# A minibinder against a Saccharopolyspora zinc-binding protein

The target is an RRQRL motif-containing zinc-binding protein from Saccharopolyspora, or possibly one domain of it.

Target sequence: MYDQAQRTLTNVELWDGRNVWCHGRIDGLPAFKWGQAPAGLATLAQLHAATPKLQRRRGQDPYAVLFWWSRRFGRRTANLYRVDQAVPAQPMTPRRHEALFKAYLAHFICRSCGQEQAEYLPTTTWMCPACAKAAGTWEIAA

Its site includes a helix bearing H97, L100, F101, Y104 and F108, a second helix bearing H48, and loops around R56, Q90 and Y120. The binder has 71 residues, arranged as three helices after an N-terminal loop.

Starting binder: GDELLDMDPDEMMQFMDYLMSLFEKYGGSERQIRKVEEVREHLEENGMDEEFEHDFMDIIRELRKLARSYR

Backbone model:
Amino acid sequence: MYDQAQRTLTNVELWDGRNVWCHGRIDGLPAFKWGQAPAGLATLAQLHAATPKLQRRRGQDPYAVLFWWSRRFGRRTANLYRVDQAVPAQPMTPRRHEALFKAYLAHFICRSCGQEQAEYLPTTTWMCPACAKAAGTWEIAA
Amino acid sequence: GDELLDMDPDEMMQFMDYLMSLFEKYGGSERQIRKVEEVREHLEENGMDEEFEHDFMDIIRELRKLARSYR
């Protein structure tokens, strides 16, 4: 079962003058059904799968929304971006990826007691709850 | 508060691809690979919300275990 508001087609003029039909708007943006997005629009996953790999220009806003219906989860959405505003992705080196991986692993290690935690730690203290309490961590209030 | 994941979504997508490649390299199970794909889809649909943070950090934990057993 799908959203009643998405049954009616409306006309929208795209950035390049094309007139296309969309299924209304989601988050103020033209909505397109899965498989019906106009050429020149891509999700983040589609940009990253391109050859050569693409990414959004920093700060690029979505132009439209792609939607589909999941029996399990109801209406699903993904943002669509103009491909002509995207830029070539700059792949990270293996060393940079390894450094990021190690940095994320450190979020499980209390810096006070050295014990590995079940949950990642706050970046404000880097302490497990017990150590933070013992240290008297408190916010400076006005 | 402070955000664990103060990273550009495009950079996070690249890093997720890297993590997927590590699971493939270290012989991750189909379940583990599907989980990474599901979390990647969640990122695209919802951004880096609290559920993403939790699942992402679980992926990190699982990958470390797998890498430690790899020969």
């Amino acid at each position: 079962m799908y959203d009643q508001a998405q049954r009616t087609l409306t006309n929208v003029e795209l950035w390049d003058g094309r007139n296309v039909w969309c299924h209304g708007r989601i988050d103020g943006l033209p909505a397109f059904k899965w498989g019906q997005a106009p050429a020149g629009l891509a999700t983040l996953a589609q940009l990253h799968a391109a050859t050569p790999k693409l990414q959004r220009r920093r700060g690029q806003d979505p132009y439209a929304v792609l939607f589909w219906w999941s029996r399990r989860f109801g209406r699903r959405t993904a943002n669509l971006y103009r491909v002509d505003q995207a830029v070539p992705a700059q792949p990270m080196t293996p060393r940079r990826h390894e450094a990021l991986f190690k940095a994320y692993l450190a979020h499980f290690i209390c810096r006070s007691c050295g014990q590995e935690q079940a949950e990642y730690l706050p970046t404000t203290t880097w302490m497990c709850p017990a150590c933070a309490k013992a240290a008297g961590t408190w916010e400076i209030a006005a | 508060g402070d955000e664990l994941l103060d990273m550009d979504p495009d950079e996070m997508m690249q890093f997720m691809d890297y993590l997927m490649s590590l699971f493939e390299k270290y012989g991750g199970s189909e379940r583990q690979i599907r989980k990474v794909e599901e979390v990647r889809e969640h990122l695209e649909e919802n951004g880096m919300d609290e559920e993403f943070e939790h699942d992402f950090m679980d992926i990190i934990r699982e990958l470390r275990k797998l890498a430690r057993s790899y020969r």

All structures and outcomes here come from model predictions, not from experiments. Each mutant is made from and compared with the reference, the best design up to that point. Mutations always refer to the binder.

## The front of helix 1

D10W is predicted to leave binding about unchanged. The aspartate hydrogen-bonds to target H48, whereas the tryptophan lies against target A89 and Q90, and binder Q14 gains a hydrogen bond to the backbone of target M92. The new contacts may simply offset the lost one. The starting design remains the reference.

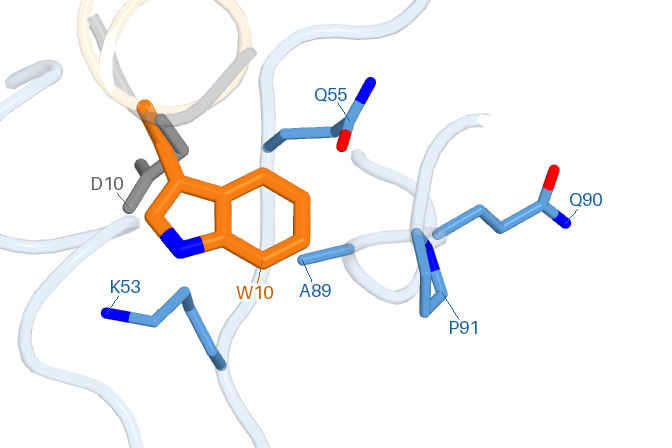
D10W near target Q55, A89 and Q90, with the old side chain gray, the new one orange and target residues blue. Only one of the repeated predictions is pictured each time, with dashes for its possible hydrogen bonds; the description keeps to bonds found in a majority of the models.

F15H is predicted to improve binding. Histidine keeps the phenylalanine's packing against target H97, L100, F101 and Y104 and adds a hydrogen bond to H97. Binder Q14 again reaches the target M92 backbone, while binder M7 leaves target Y104. A flat ring with polar nitrogens seems well suited to a hydrophobic patch with a polar edge. This mutant becomes the reference.

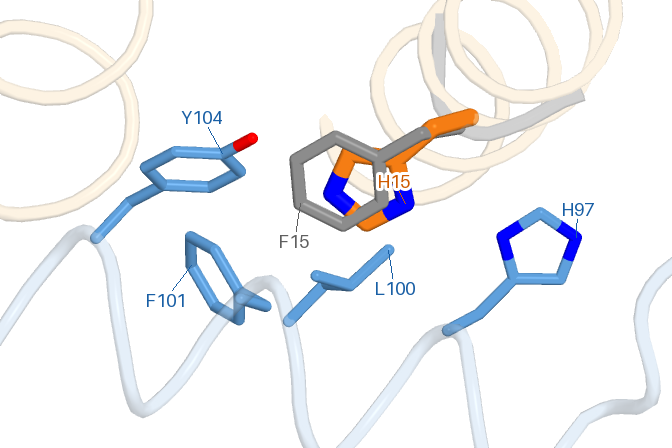
F15H among target H97, L100, F101 and Y104.

With P9E, predicted binding improves again. The proline rests on target L44, while the glutamate forms a salt bridge with target R56, against which binder D10 now also packs. Charge pairing is the likely benefit, and glutamate is generally comfortable at the start of a helix. P9E is carried forward.

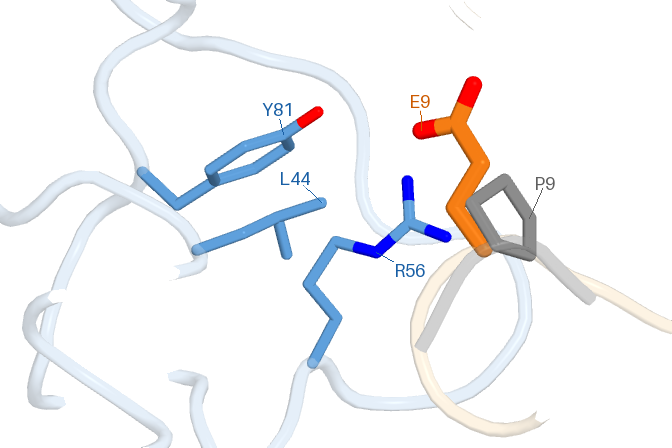
P9E beside target L44 and R56.

D8M/D10T is predicted to impair binding severely. In the reference, binder D8 pairs with target R58, and binder D10 pairs with target R56 and hydrogen-bonds to H48. The mutant cannot be placed on the target with confidence. Removing two acids opposite an arginine-rich loop is a plausible cause, though their separate effects are unknown.

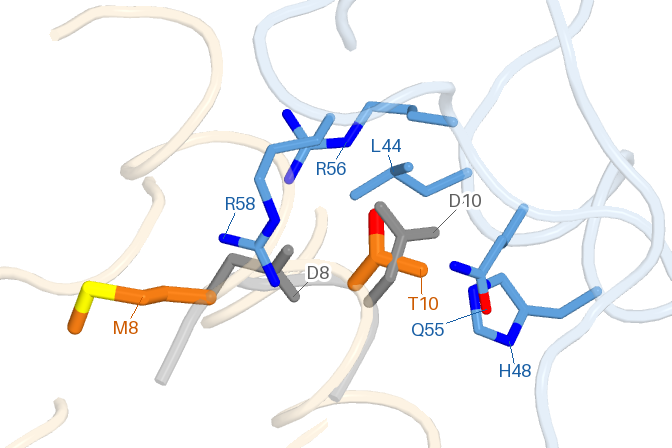
D8M/D10T laid onto the reference pose, near target H48, R56 and R58.

## Helix 3 and the flanks of the hydrophobic face

F56E also brings a large predicted loss of binding. The phenylalanine packs against target Y104, and with glutamate there the model finds no reliable arrangement of the complex. Charge is probably costly at this nonpolar contact, and it may also disturb the binder's own packing.

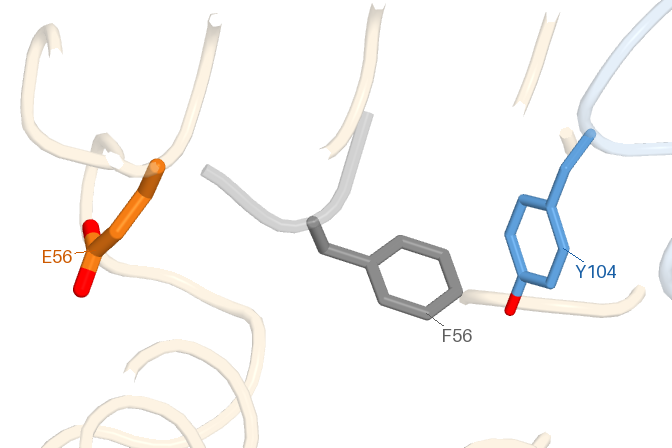
F56E laid onto the reference pose, beside target Y104.

M13L/R68K is predicted to impair binding. The methionine touches target H48, but the shorter, branched leucine finds no lasting partner, and binder D10 loses its packing on target R56. Lysine preserves the arginine's salt bridge with target E116. Suspicion therefore falls on position 13, although the pair does not isolate it.

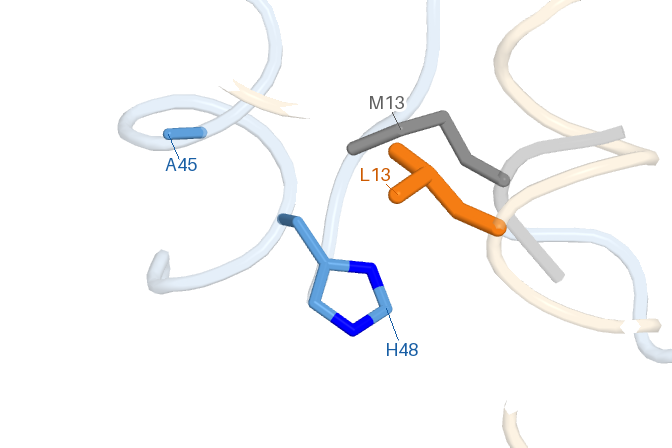
M13L near target A45 and H48.

For L22K/R64Y, predicted binding hardly changes. Lysine gives up the leucine's contact with target F101. Tyrosine cannot keep the arginine's salt bridge to target E116, but packs against L105, I109 and E116. The binder's E9 and R61 lose salt bridges too. Broader packing may balance these losses, and the reference stands.

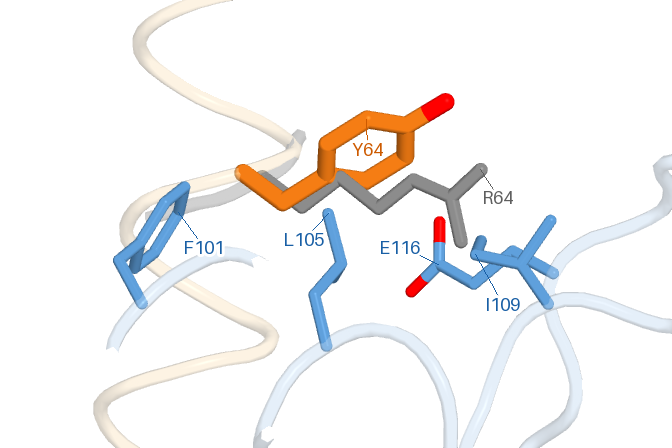
R64Y with target L105, I109 and E116.

L4Y has little effect on predicted binding. The leucine lies on target Y104 and H107, and the tyrosine on L100 and A103 instead. The binder's loop appears to exchange one patch of the same helix for another, and the mutation is not kept.

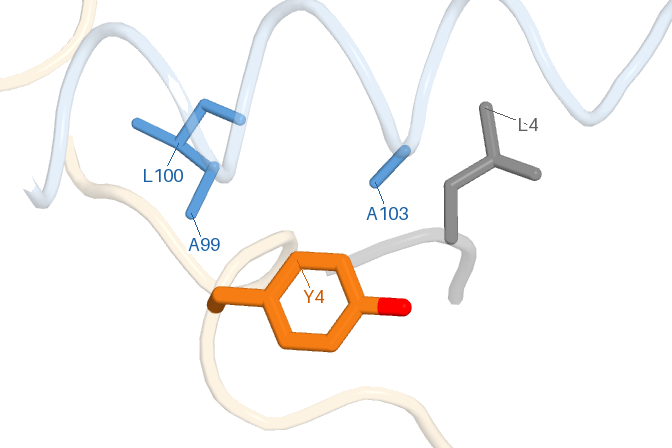
L4Y near target L100 and A103.

E53Q/F56W is likewise predicted to be neutral and is set aside. Glutamine drops the glutamate's contact with target Y120, while tryptophan stays on target Y104 as phenylalanine does. The hydrogen bond to target H48 passes from binder D10 to D17. Taken with F56E, this suggests that position 56 accepts a larger ring far more readily than a charge.

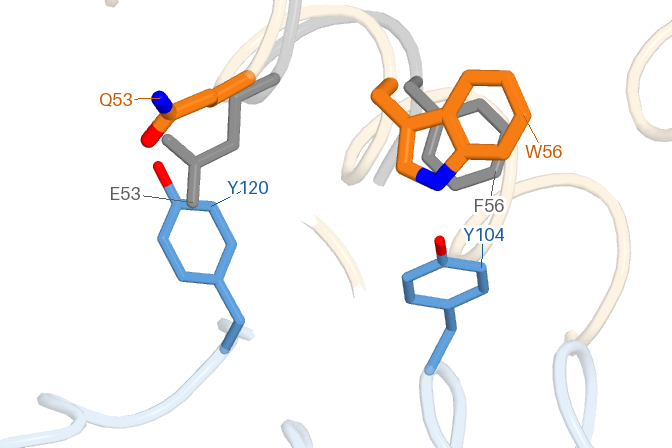
E53Q/F56W with target Y104 and Y120.

## The surface between target H48 and M92

D10I is predicted to impair binding. Isoleucine still touches target H48, but lacks the aspartate's hydrogen bond to it, its contact with Q55 and its salt bridge with R56. Unlike tryptophan, it does not reach target A89 and Q90, so it seems to offer little in return.

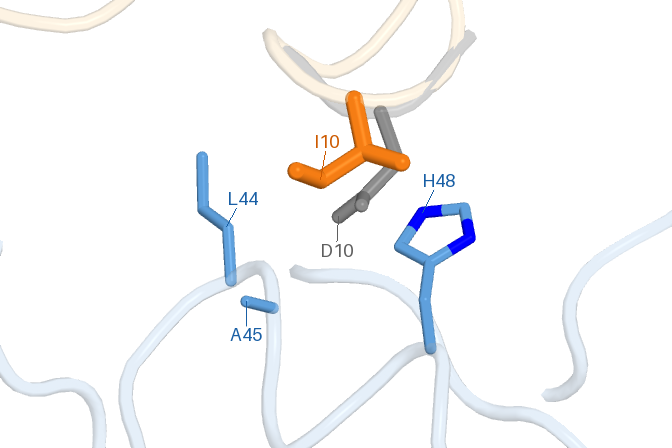
D10I near target L44, A45 and H48.

D10F/A67I is predicted to improve binding. Phenylalanine also forfeits the aspartate's salt bridge, but spreads across target H48, K53, Q55, A89 and Q90, and its backbone hydrogen-bonds to Q55. At position 67, isoleucine reaches target F101, where alanine has no consistent contact. Both plausibly fill vacant space, and neither can be credited alone. The double mutant becomes the reference.

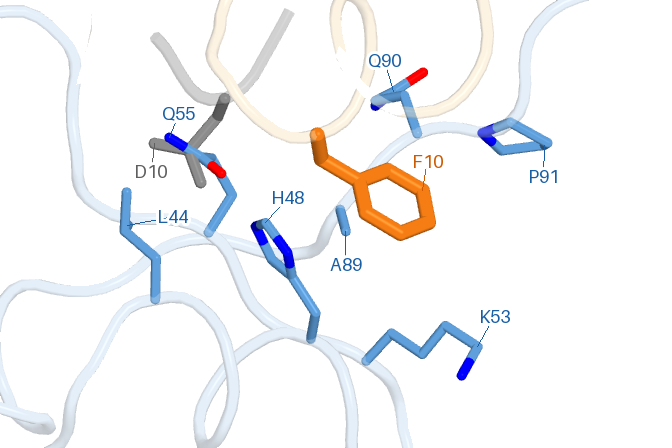
D10F among target H48, K53, Q55, A89 and Q90.

E11Y sharply impairs predicted binding. The glutamate packs on target M92 and forms a salt bridge with R96. Tyrosine keeps the M92 contact but hydrogen-bonds to target Q55, which binder D8 and E9 no longer engage. The ring probably costs a useful charge pair while displacing its neighbours.

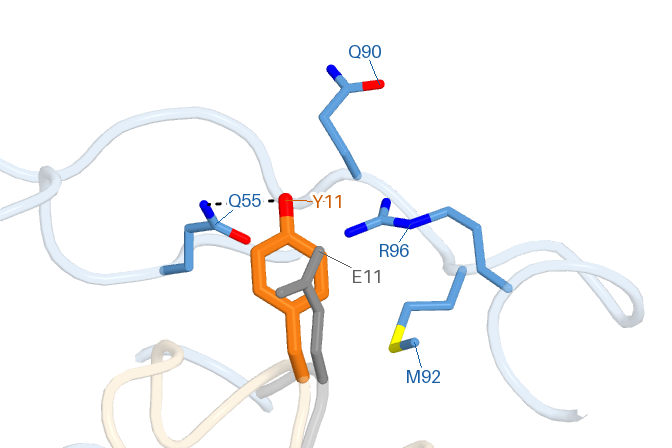
E11Y with target Q55, M92 and R96.

M13F is predicted to impair binding substantially. The methionine now only grazes target H48, and phenylalanine packs against it more fully. However, binder E9 loses target L44 and Q55, and binder L4 moves from target Y104 to Y120, while binder M57 gains packing. The ring may shift the binder unfavorably, but the contacts do not clearly explain so large a drop.

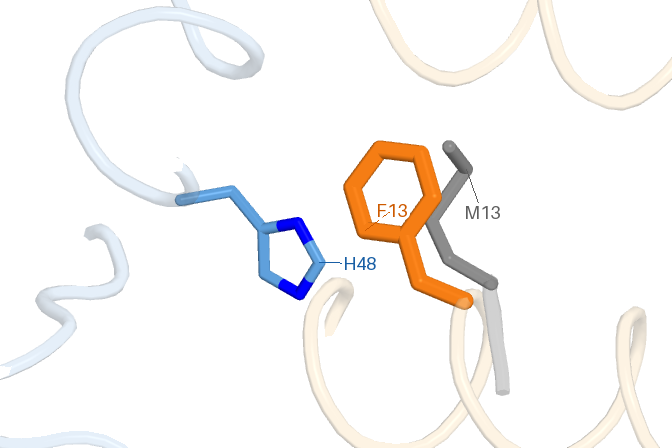
M13F beside target H48.

## The N-terminal loop and the contacts around helices 1 and 2

E3L is predicted to improve binding. The glutamate only brushes target L100 and Y104. Leucine packs on target T123, and its backbone hydrogen-bonds to H107. Binder L5 gains target L100 and binder D6 a backbone hydrogen bond to target R58, although binder L4 loses its packing on target Y104. A nonpolar anchor may help seat the whole loop. E3L joins the reference.

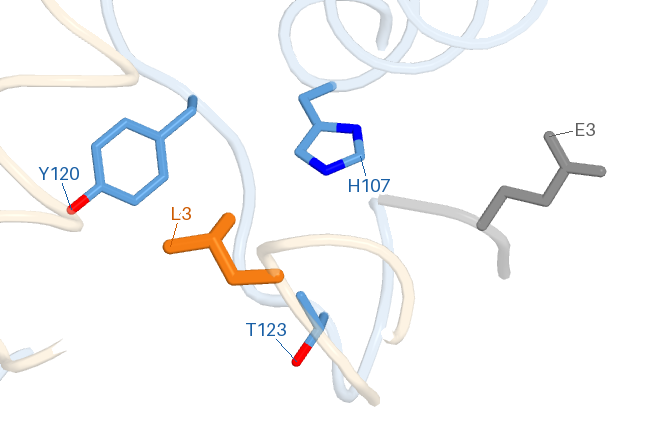
E3L near target H107, Y120 and T123.

M13F/E44N leaves predicted binding much as it is. Phenylalanine now covers target L44, A45 and H48. Asparagine keeps the glutamate's contact with target A45 and adds hydrogen bonds to T43 and the backbone of L44 and A45, but binder D6 lets go of target R58. Either E44N or the inherited E3L could explain why M13F is tolerated here. The pair is not adopted.

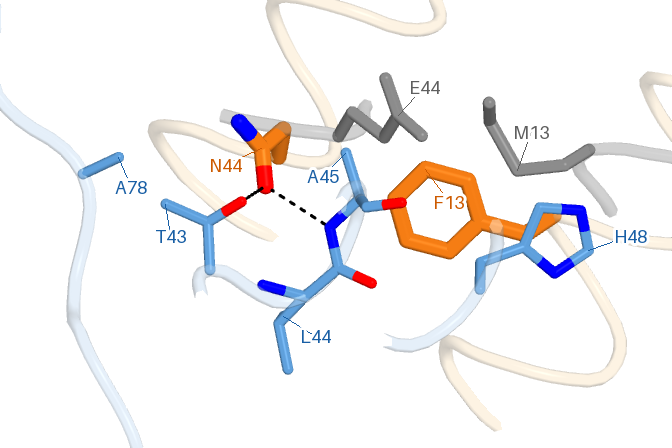
M13F/E44N with target T43, L44, A45 and H48.

Q14E is predicted to impair binding greatly. The glutamine hydrogen-bonds to the backbone of target Q90 and M92 and packs on P91 and M92. Glutamate turns instead to target H48 and K53, and binder D6 loses target R58. An amide can both donate and accept hydrogen bonds, whereas a carboxylate only accepts, which may explain why it abandons the backbone. The new salt bridge with K53 does not appear to compensate.

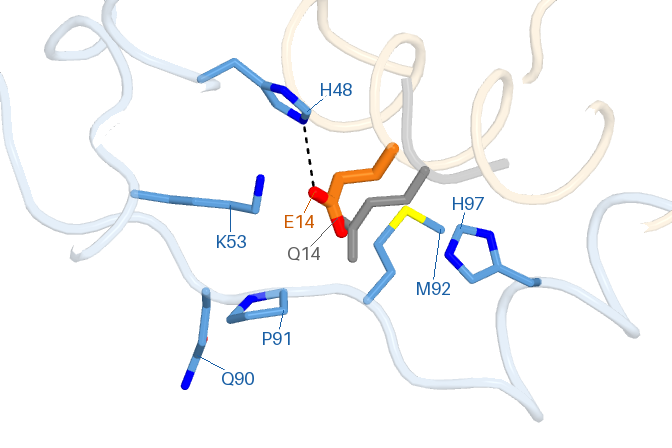
Q14E with target H48, K53, Q90 and M92.

D6M/H54E causes a steep fall in predicted binding. The aspartate holds target R58 through a salt bridge and a backbone hydrogen bond. Methionine moves to target L100, A103 and Y104, its backbone bonding to R96, while binder L4 and L5 lose their hold on Y104. Position 54 makes only marginal contact with target Y120 as either residue. The rearranged loop is the likelier cause, though H54E cannot be excluded.

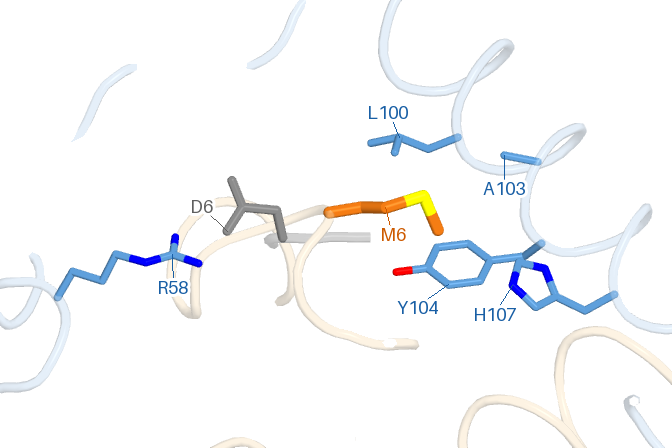
D6M with target R58, L100, A103 and Y104.

G47F is predicted to impair binding markedly. The glycine, in a binder loop, scarcely meets target L44, and the phenylalanine scarcely meets N79. Yet binder D8 and E9 lose interactions with target Q55, and binder F10 leaves target K53. The turn may need glycine's flexibility or small size, since the local contacts explain little.

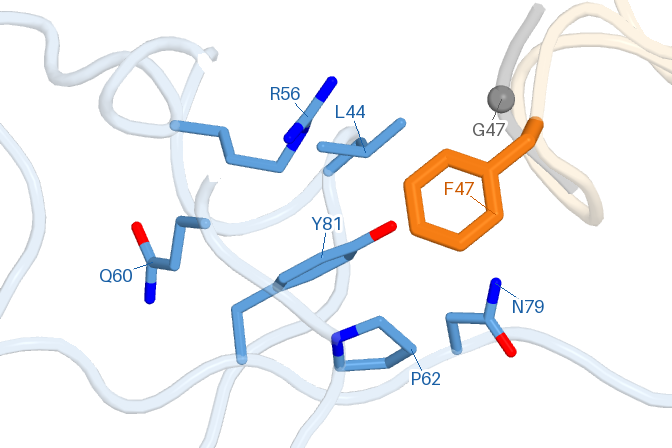
G47F near target L44 and N79.

## What the target asks of a binder

The best design combines E3L, P9E, D10F, F15H and A67I. It is predicted to bind far better than the starting design, with a confidently modelled interface.

Final binder: GDLLLDMDEFEMMQHMDYLMSLFEKYGGSERQIRKVEEVREHLEENGMDEEFEHDFMDIIRELRKLIRSYR

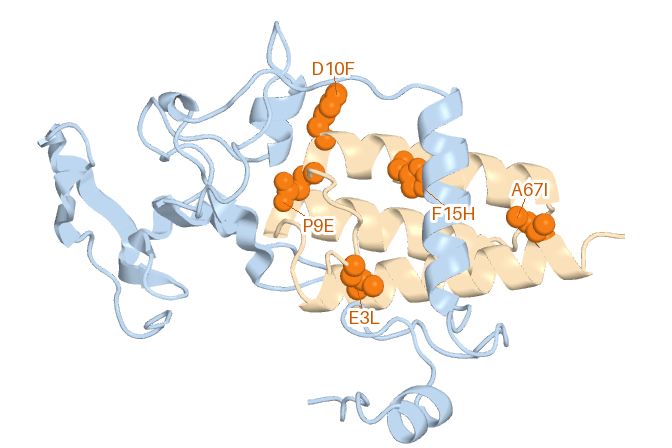
The final complex, with the target pale blue, the binder pale orange and side chains that differ from the start as orange spheres.

The predictions favor a largely nonpolar face against target F101, Y104 and F108, supplied by binder F56, M57, I60, L63 and I67, with an aromatic ring at 56. At the edge of that face, histidine at 15 adds a hydrogen bond to target H97 without sacrificing packing. Leucine at 3 anchors the N-terminal loop near target H107 and T123.

Along helix 1, they favor glutamates at 9 and 11 opposite target R56 and R96, and glutamine at 14 against the target backbone at Q90 and M92. Position 10 does best as phenylalanine, seen only together with I67. The best design also retains D6 opposite target R58, methionine at 13 and glycine at 47.

The predictions argue against an acid at 14 or 56, isoleucine at 10, bulk at 47, and stripping acids that face the target's arginines without broad packing in return. Added contacts can be offset by those lost elsewhere, so the favored side chain is one that fits while leaving the surrounding interface largely in place.